Side-chain replacements in a nanobody designed against a bacterial YbjN domain-containing protein

The target is a bacterial YbjN domain-containing protein: MMMNFLEFVSQKAQACGWSISEVVSESMVSLNFSVEGRAEKVYVRPCGKTADDNTVIEFKSSGLVVPDDETLAHDLGFALLRRNGDMLMGHWGIEEVGGAQYFTIFVTQIANTMDMDEFKGAVNAILGERSRFNKVLQSATIGF

The starting nanobody, numbered sequentially rather than by an antibody scheme, is: EVQLVESGGGLVQAGGSLRLSCVASGITVETAILAWYRQPPGNERDWVATINKDKINYADSVKGRFTVSRDNAKNTLYLQMNSLEPEDTATYYCWDLNKVIWGQGTLVTVSS

Modelled complex:
């Protein structure tokens, strides 16, 4: 018996003291956060199953648009790949959204074993990494 | 205290129509994210529809036959069910996503 995704995500968010901001579809919601004066959005959706037929939940937040400058895009991509090796939870990747490519931070977890602490941990890992990345970008642009 | 009270269920012949109501207290229907669910006899609860502000999403099985609306003055959510089929037989529940509060349910029986 599998709990409906909207029931699942509503219960986990409520346990964390969070509200669902938008129901994008029956299988996708967003949560909004204010982090250091910046609005950050975390999307949550089921994204597939493991080989053992366990549902996987994806948490994600879109970051920087992949630059048109190929050298900068390659340098950022390599830096983020290096960063992935140091992360305790989550990974950067590239996602197409609305015809544009974005560097996006992802966390995935098994739905049927996920408790409140794991749900909270996934969201906080994304928010923490978004904050770190934004500070890195601010430092780079201030130097110009 | 948050309460959701469903009503309007009953026995109806296939092809008929029925309107369900969900009267809310302790929340504001206009701003809440609300859903209709149904539980067929002996089965799990199924999602029917969700309303978030002006965005309404429907399950494929009811799209075109069911319509969600609300009356903000009466703080009430509605489910208009048309072209009812025996497969629509279920207890229908109103649910507030962010309060995680269910109503008591109202039984709809569709006879062939």
């Amino acid at each position: 018996m599998m709990m409906n995704f909207l029931e699942f995500v509503s219960q986990k968010a409520q346990a964390c003291g969070w509200s669902i901001s938008e129901v994008v579809s029956e299988s996708m919601v967003s949560l909004n956060f204010s982090v250091e004066g910046r609005a950050e959005k975390v999307y949550v959706r089921p994204c597939g199953k493991t080989a053992d037929d366990n549902t996987v939940i994806e948490f994600k937040s879109s970051g920087l648009v992949v630059p048109d400058d190929e050298t900068l895009a390659h340098d950022l991509g390599f830096a983020l790949l290096r960063r992935n090796g140091d992360m305790l939870m989550g990974h950067w990747g590239i996602e197409e959204v609305g015809g544009a490519q974005y560097f996006t931070i992802f966390v995935t977890q098994i739905a049927n074993t996920m408790d409140m602490d794991e749900f909270k941990g996934a969201v906080n890992a994304i928010l923490g990494e978004r904050s770190r990345f934004n500070k890195v970008l601010q430092s780079a642009t201030i130097g110009f | 205290e948050v309460q959701l009270v469903e009503s309007g269920g009953g026995l109806v012949q296939a092809g008929g129509s029925l309107r369900l109501s969900c009267v809310a207290s302790g929340i504001t229907v206009e701003t809440a994210i609300l859903a209709w669910y149904r539980q067929p006899p002996g089965n799990e609860r199924d999602w029917v529809a969700t309303i978030n502000k002006d965005k309404i999403n429907y399950a494929d099985s009811v799209k075109g036959r069911f319509t969600v609306s609300r009356d903000n003055a009466k703080n009430t959510l509605y489910l208009q069910m048309n072209s009812l089929e025996p497969e629509d037989t279920a207890t229908y529940y109103c649910w507030d996503l962010n309060k995680v509060i269910w109503g008591q349910g109202t039984l709809v029986t569709v006879s062939s």

Nothing here is measured in a laboratory: every structure and every effect is a computer prediction.

1. The N57->L replacement in CDR2 enhances predicted affinity for the target. Asparagine only grazes target V23 and V24, whereas leucine rests against target S25, so a nonpolar side chain seems to suit this stretch of strand. The variant becomes the parent, the best design so far, on which the next trial is built.

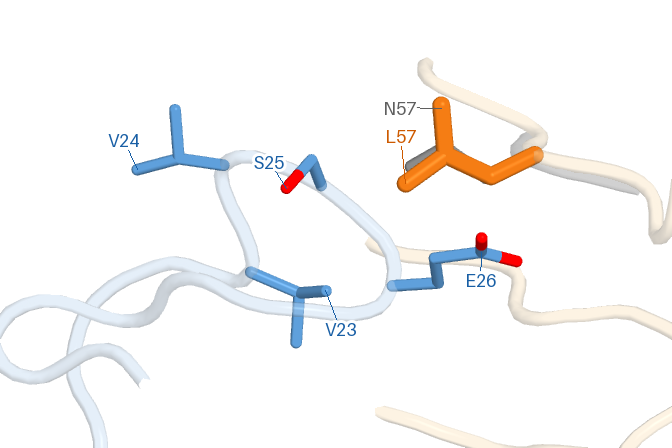
N57->L near target V23, V24, S25 and E26, with the old side chain gray, the new one orange and target residues blue. Throughout, dashed lines are the polar contacts of just the one model drawn; the text counts only contacts that most of the models share.

2. With V100->N applied in CDR3, binding is predicted to be enhanced. Valine lies against S10, Q11 and Q14 of a target helix, while asparagine only brushes S10 and Q14. Less contact thus scores better, perhaps because a small amide suits this polar surface more than a branched hydrocarbon does. N100 is carried forward.

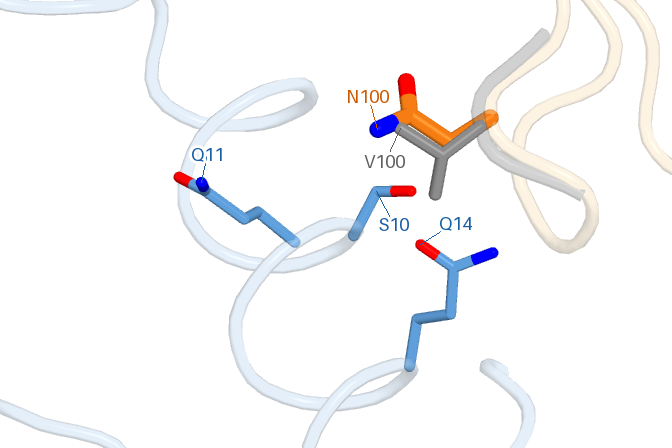
V100->N beside target S10, Q11 and Q14.

3. In predicted binding, the N98->Y variant is severely impaired. In the parent, N98 of CDR3 fits against target loop residues S19 and I20 and hydrogen-bonds to the I20 backbone. With tyrosine, the nanobody cannot be placed reliably; the ring may be too large to reproduce that fit. The parent stands.

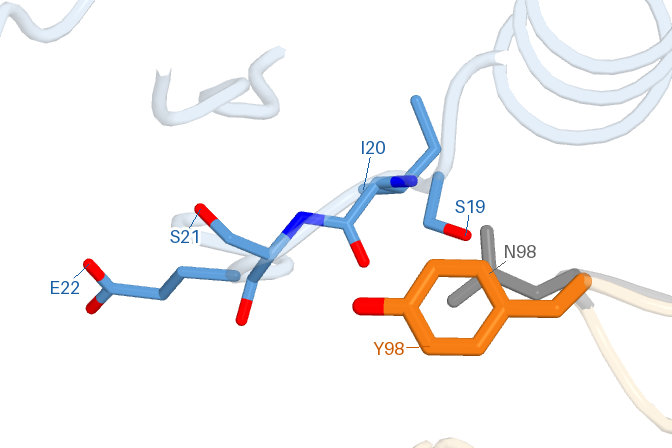
N98->Y, with the variant laid onto the parent's pose, near target S19, I20, S21 and E22.

4. The paired replacements N52->E and L97->F greatly reduce predicted affinity. The parent's N52, in CDR2, skims target S21, E22 and V23. Its L97, in CDR3, contacts target S10 and I20 and hydrogen-bonds to S10 through its own backbone. The variant has no dependable pose and is dropped. Repulsion from target E22 or crowding by phenylalanine could be responsible, but the trial cannot separate them.

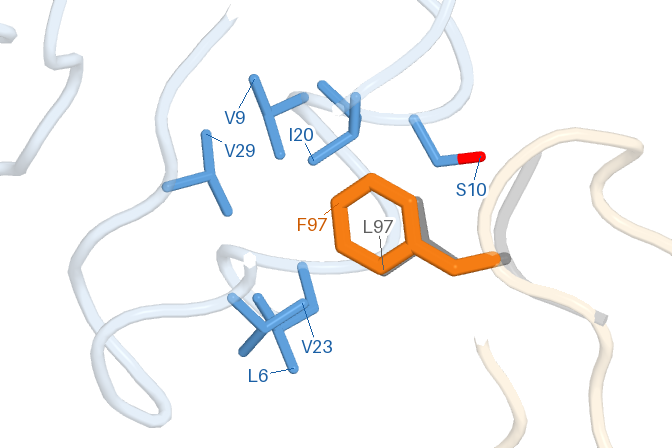
L97->F, with the variant laid onto the parent's pose, among target L6, V9, S10, I20, V23 and V29.

5. With N98->G applied, binding is expected to be sharply reduced. Glycine removes the side chain that meets target S19 and I20, and no trustworthy complex emerges. Lost contacts and a more flexible CDR3 may both contribute. N98 stays.

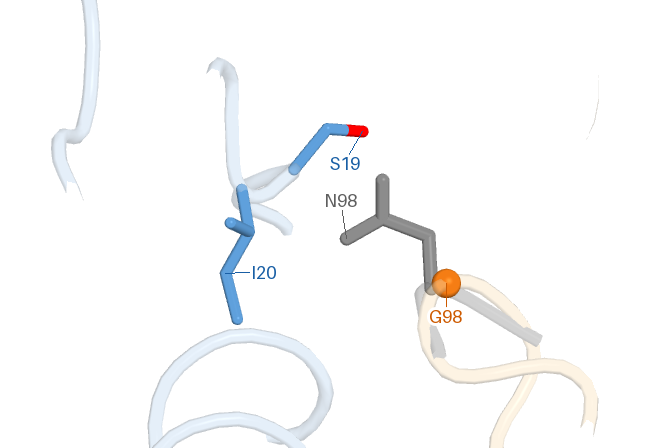
N98->G beside target S19 and I20.

6. In modelled binding, the N100->K variant is badly impaired. Lysine presses against target Q11 and Q14, where asparagine touched the helix only lightly, and binder R45 gains a salt bridge to target E7. However, the backbone of binder K99 loses its hydrogen bond to target Q14, suggesting that the long side chain unsettles CDR3. The parent keeps N100.

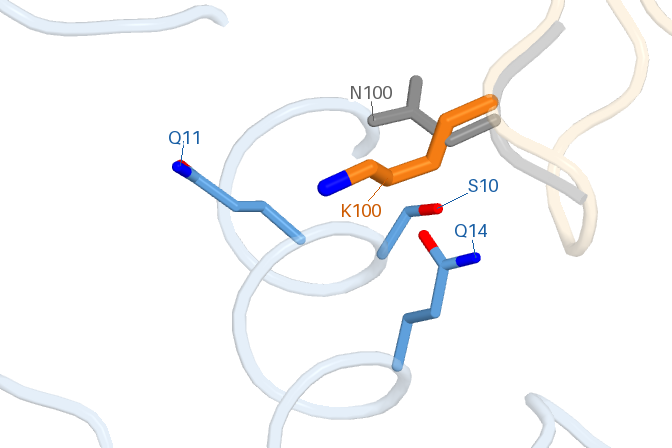
N100->K beside target S10, Q11 and Q14.

7. The N98->A replacement greatly reduces predicted affinity. No reliable pose is found, and the variant is discarded. Alanine has neither tyrosine's bulk nor glycine's flexibility, so the likeliest shared cause is loss of the asparagine's fit and hydrogen bond at target I20.

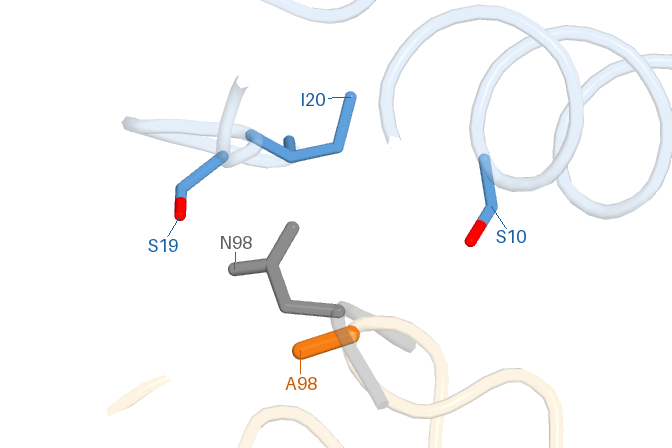
N98->A near target S10, S19 and I20.

8. With K55->H applied in CDR2, computed binding is enhanced. Lysine's salt bridge to target E22 gives way to a histidine that both hydrogen-bonds to E22 and lies against it. Nearby, binder N52 now settles against target V23 and hydrogen-bonds to its backbone, so the gain may come from a closer fit of the loop as a whole. H55 enters the parent.

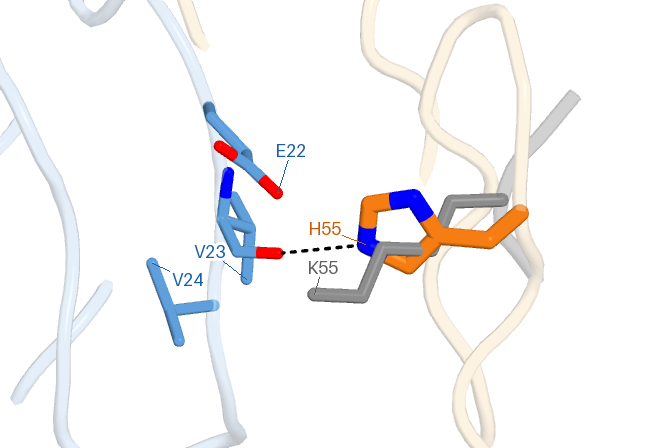
K55->H beside target E22, V23 and V24.

9. As for binding, the N98->T variant is predicted to be severely impaired. Its placement on the target is uncertain. Threonine is small and polar, but its branched shape and shorter reach probably cannot reproduce the amide's bond to target I20. The parent is unchanged.

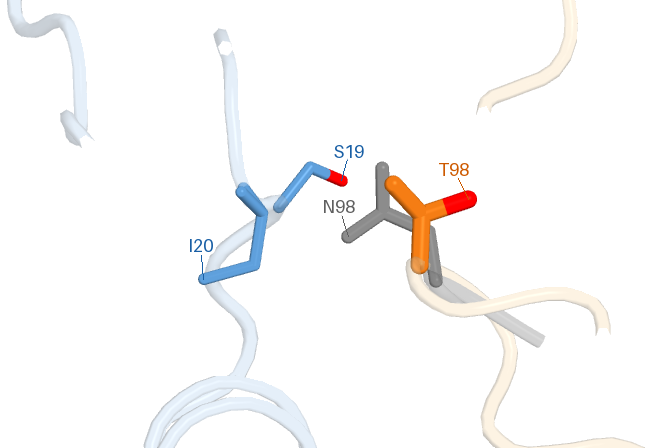
N98->T beside target S19 and I20.

10. The L57->K replacement sharply reduces computed affinity. Leucine in this parent sits against target V23 and S25, whereas lysine scarcely reaches target V24. Binder N52 also loses its hold on target V23, and binder H55 its close fit against target E22. Leucine apparently helps seat its CDR2 neighbours, and it is retained.

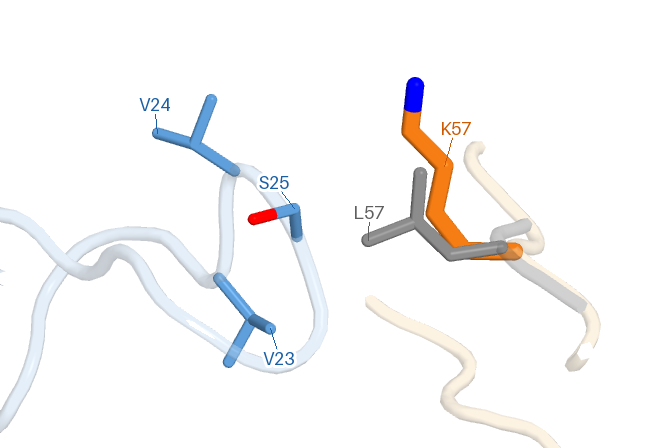
L57->K beside target V23, V24 and S25.

11. With N52->Q applied, binding is predicted to be roughly maintained. Asparagine lies against target V23 and bonds to its backbone, while the longer glutamine hydrogen-bonds to the backbone at both S21 and V23. Binder H55, however, no longer nestles against target E22, which may cancel the benefit. The replacement is not adopted in this trial.

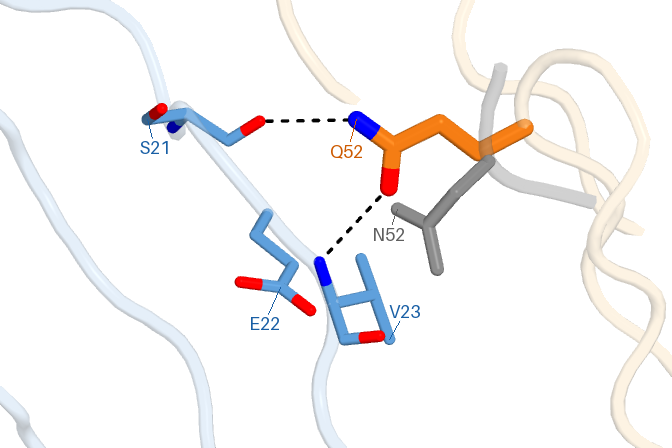
N52->Q beside target S21, E22 and V23.

12. In predicted binding, the N52->Y variant is heavily impaired. The parent's amide bonds to the backbone of target V23, and the variant gives no credible pose for comparison. A rigid aromatic ring plausibly fits poorly so close to the strand. The parent stands.

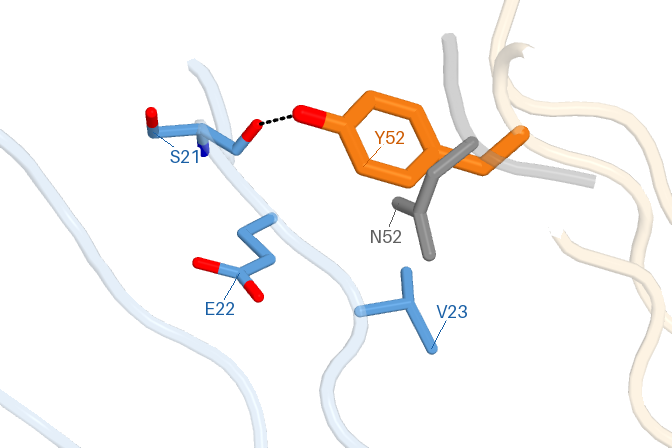
N52->Y beside target S21, E22 and V23.

13. Together, N52->S and N100->H greatly reduce predicted affinity. Serine keeps the hydrogen bond to the target V23 backbone but loses the packing there. Histidine spreads across target S10, Q11 and Q14 and hydrogen-bonds to Q14. Meanwhile binder W95 loses contact with target S10, and the backbones of binder L97 and K99 lose their bonds to the helix. The resemblance to trial 6 casts suspicion on position 100, although neither replacement is tested alone. Both are dropped.

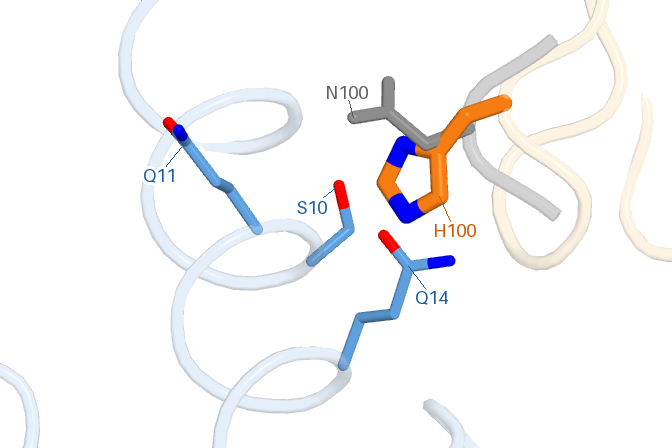
N100->H beside target S10, Q11 and Q14.

14. With N52->Q and H55->K applied, binding is predicted to be enhanced. Glutamine again bonds to the target backbone at S21 and V23. The restored lysine regains its salt bridge to target E22 and also bonds to the backbone at V23 and V24. Binder I33 gains contact with target V23 as L57 gives it up. The positions appear to cooperate: glutamine is neutral beside H55 (trial 11), and lysine trails histidine beside N52 (trial 8), yet together they surpass the parent. Both are carried forward.

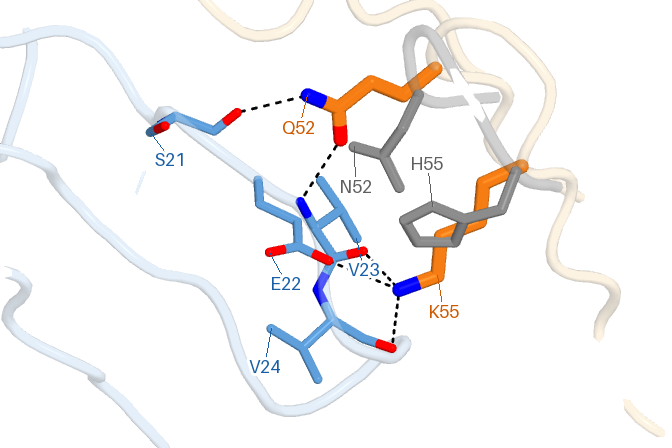
H55->K and N52->Q along target S21, E22, V23 and V24.

15. The variant carrying T50->W and K55->L is severely impaired in modelled binding. In the parent, T50 of CDR2 rests on target V23. Tryptophan may crowd that spot, and leucine cannot supply lysine's salt bridge or side-chain hydrogen bonds. With two changes and no reliable pose, the cause remains open. Neither is kept.

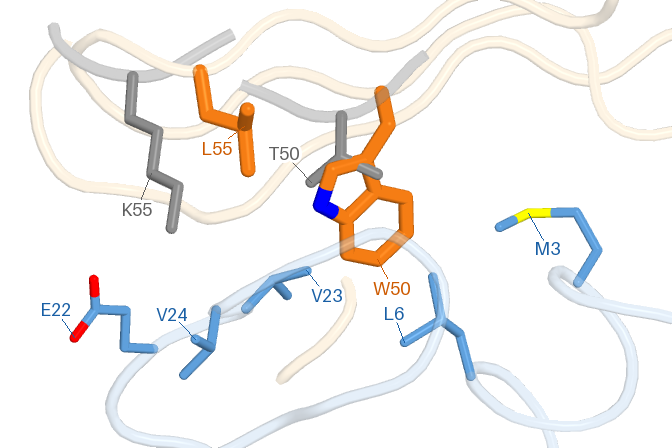
T50->W and K55->L near target M3, L6, E22, V23 and V24.

16. The Q52->I replacement greatly reduces predicted affinity. Isoleucine cannot make glutamine's hydrogen bonds to target S21 and V23, and the nanobody adopts a different pose, with I52 against target L72, D75 and L76. This suggests that a polar side chain here helps specify the binding site. The parent keeps Q52.

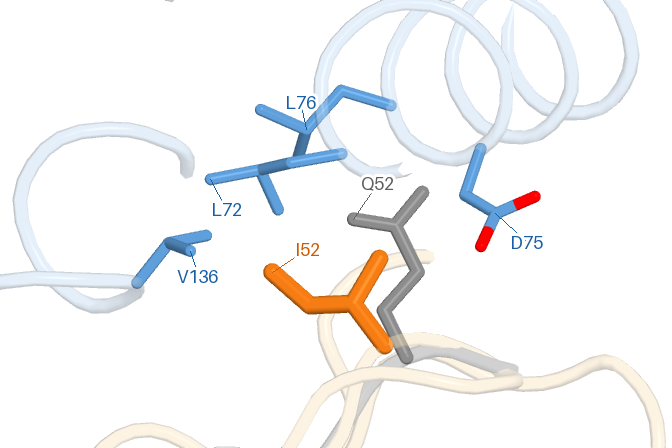
Q52->I, with the parent laid onto the new pose, near target L72, D75, L76 and V136.

The best design is that of trial 14, which has a confidently modelled interface and is predicted to bind far better than the starting nanobody. Its net changes are N52->Q, N57->L and V100->N, with position 55 back at lysine.

Its sequence is: EVQLVESGGGLVQAGGSLRLSCVASGITVETAILAWYRQPPGNERDWVATIQKDKILYADSVKGRFTVSRDNAKNTLYLQMNSLEPEDTATYYCWDLNKNIWGQGTLVTVSS

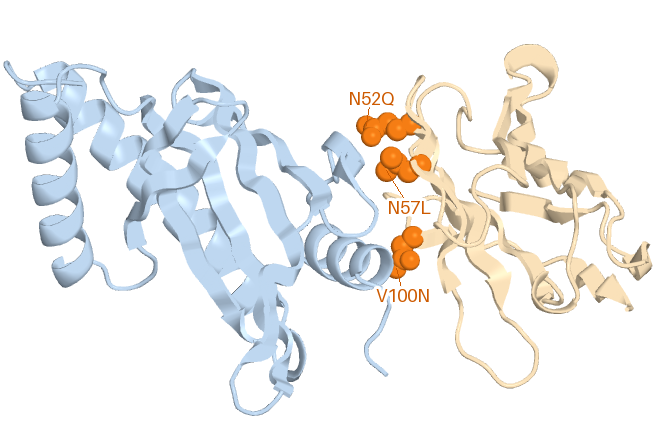
The final complex, with the target pale blue, the binder pale orange and side chains that differ from the start as orange spheres.

The predictions favor a binder that engages both the target's S21 to S25 strand and its L6 to Q14 helix. Along the strand, they favor polar side chains long enough to reach the target backbone: Q52 paired with K55, whose charge also complements target E22. Around these, binder I33 and T50 cover target V23, and nonpolar L57 meets target S25. At the adjoining loop, binder N98 bonds to the backbone of target I20 and tolerates none of the replacements tried.

On the helix, the favored arrangement preserves the backbone hydrogen bonds from binder L97 and K99 to target S10 and Q14, with a small amide at position 100, which bonds to Q14 in the final model. Binder Y37, W95 and W102 supply aromatic packing around target E7, and R45 a salt bridge to it, although no trial varies these residues.

The predictions argue against replacing N98, placing aromatic or aliphatic residues at 52, or putting lysine at 57 or 100. They also disfavor extra side-chain contact on the helix when it comes at the expense of CDR3's backbone hydrogen bonds.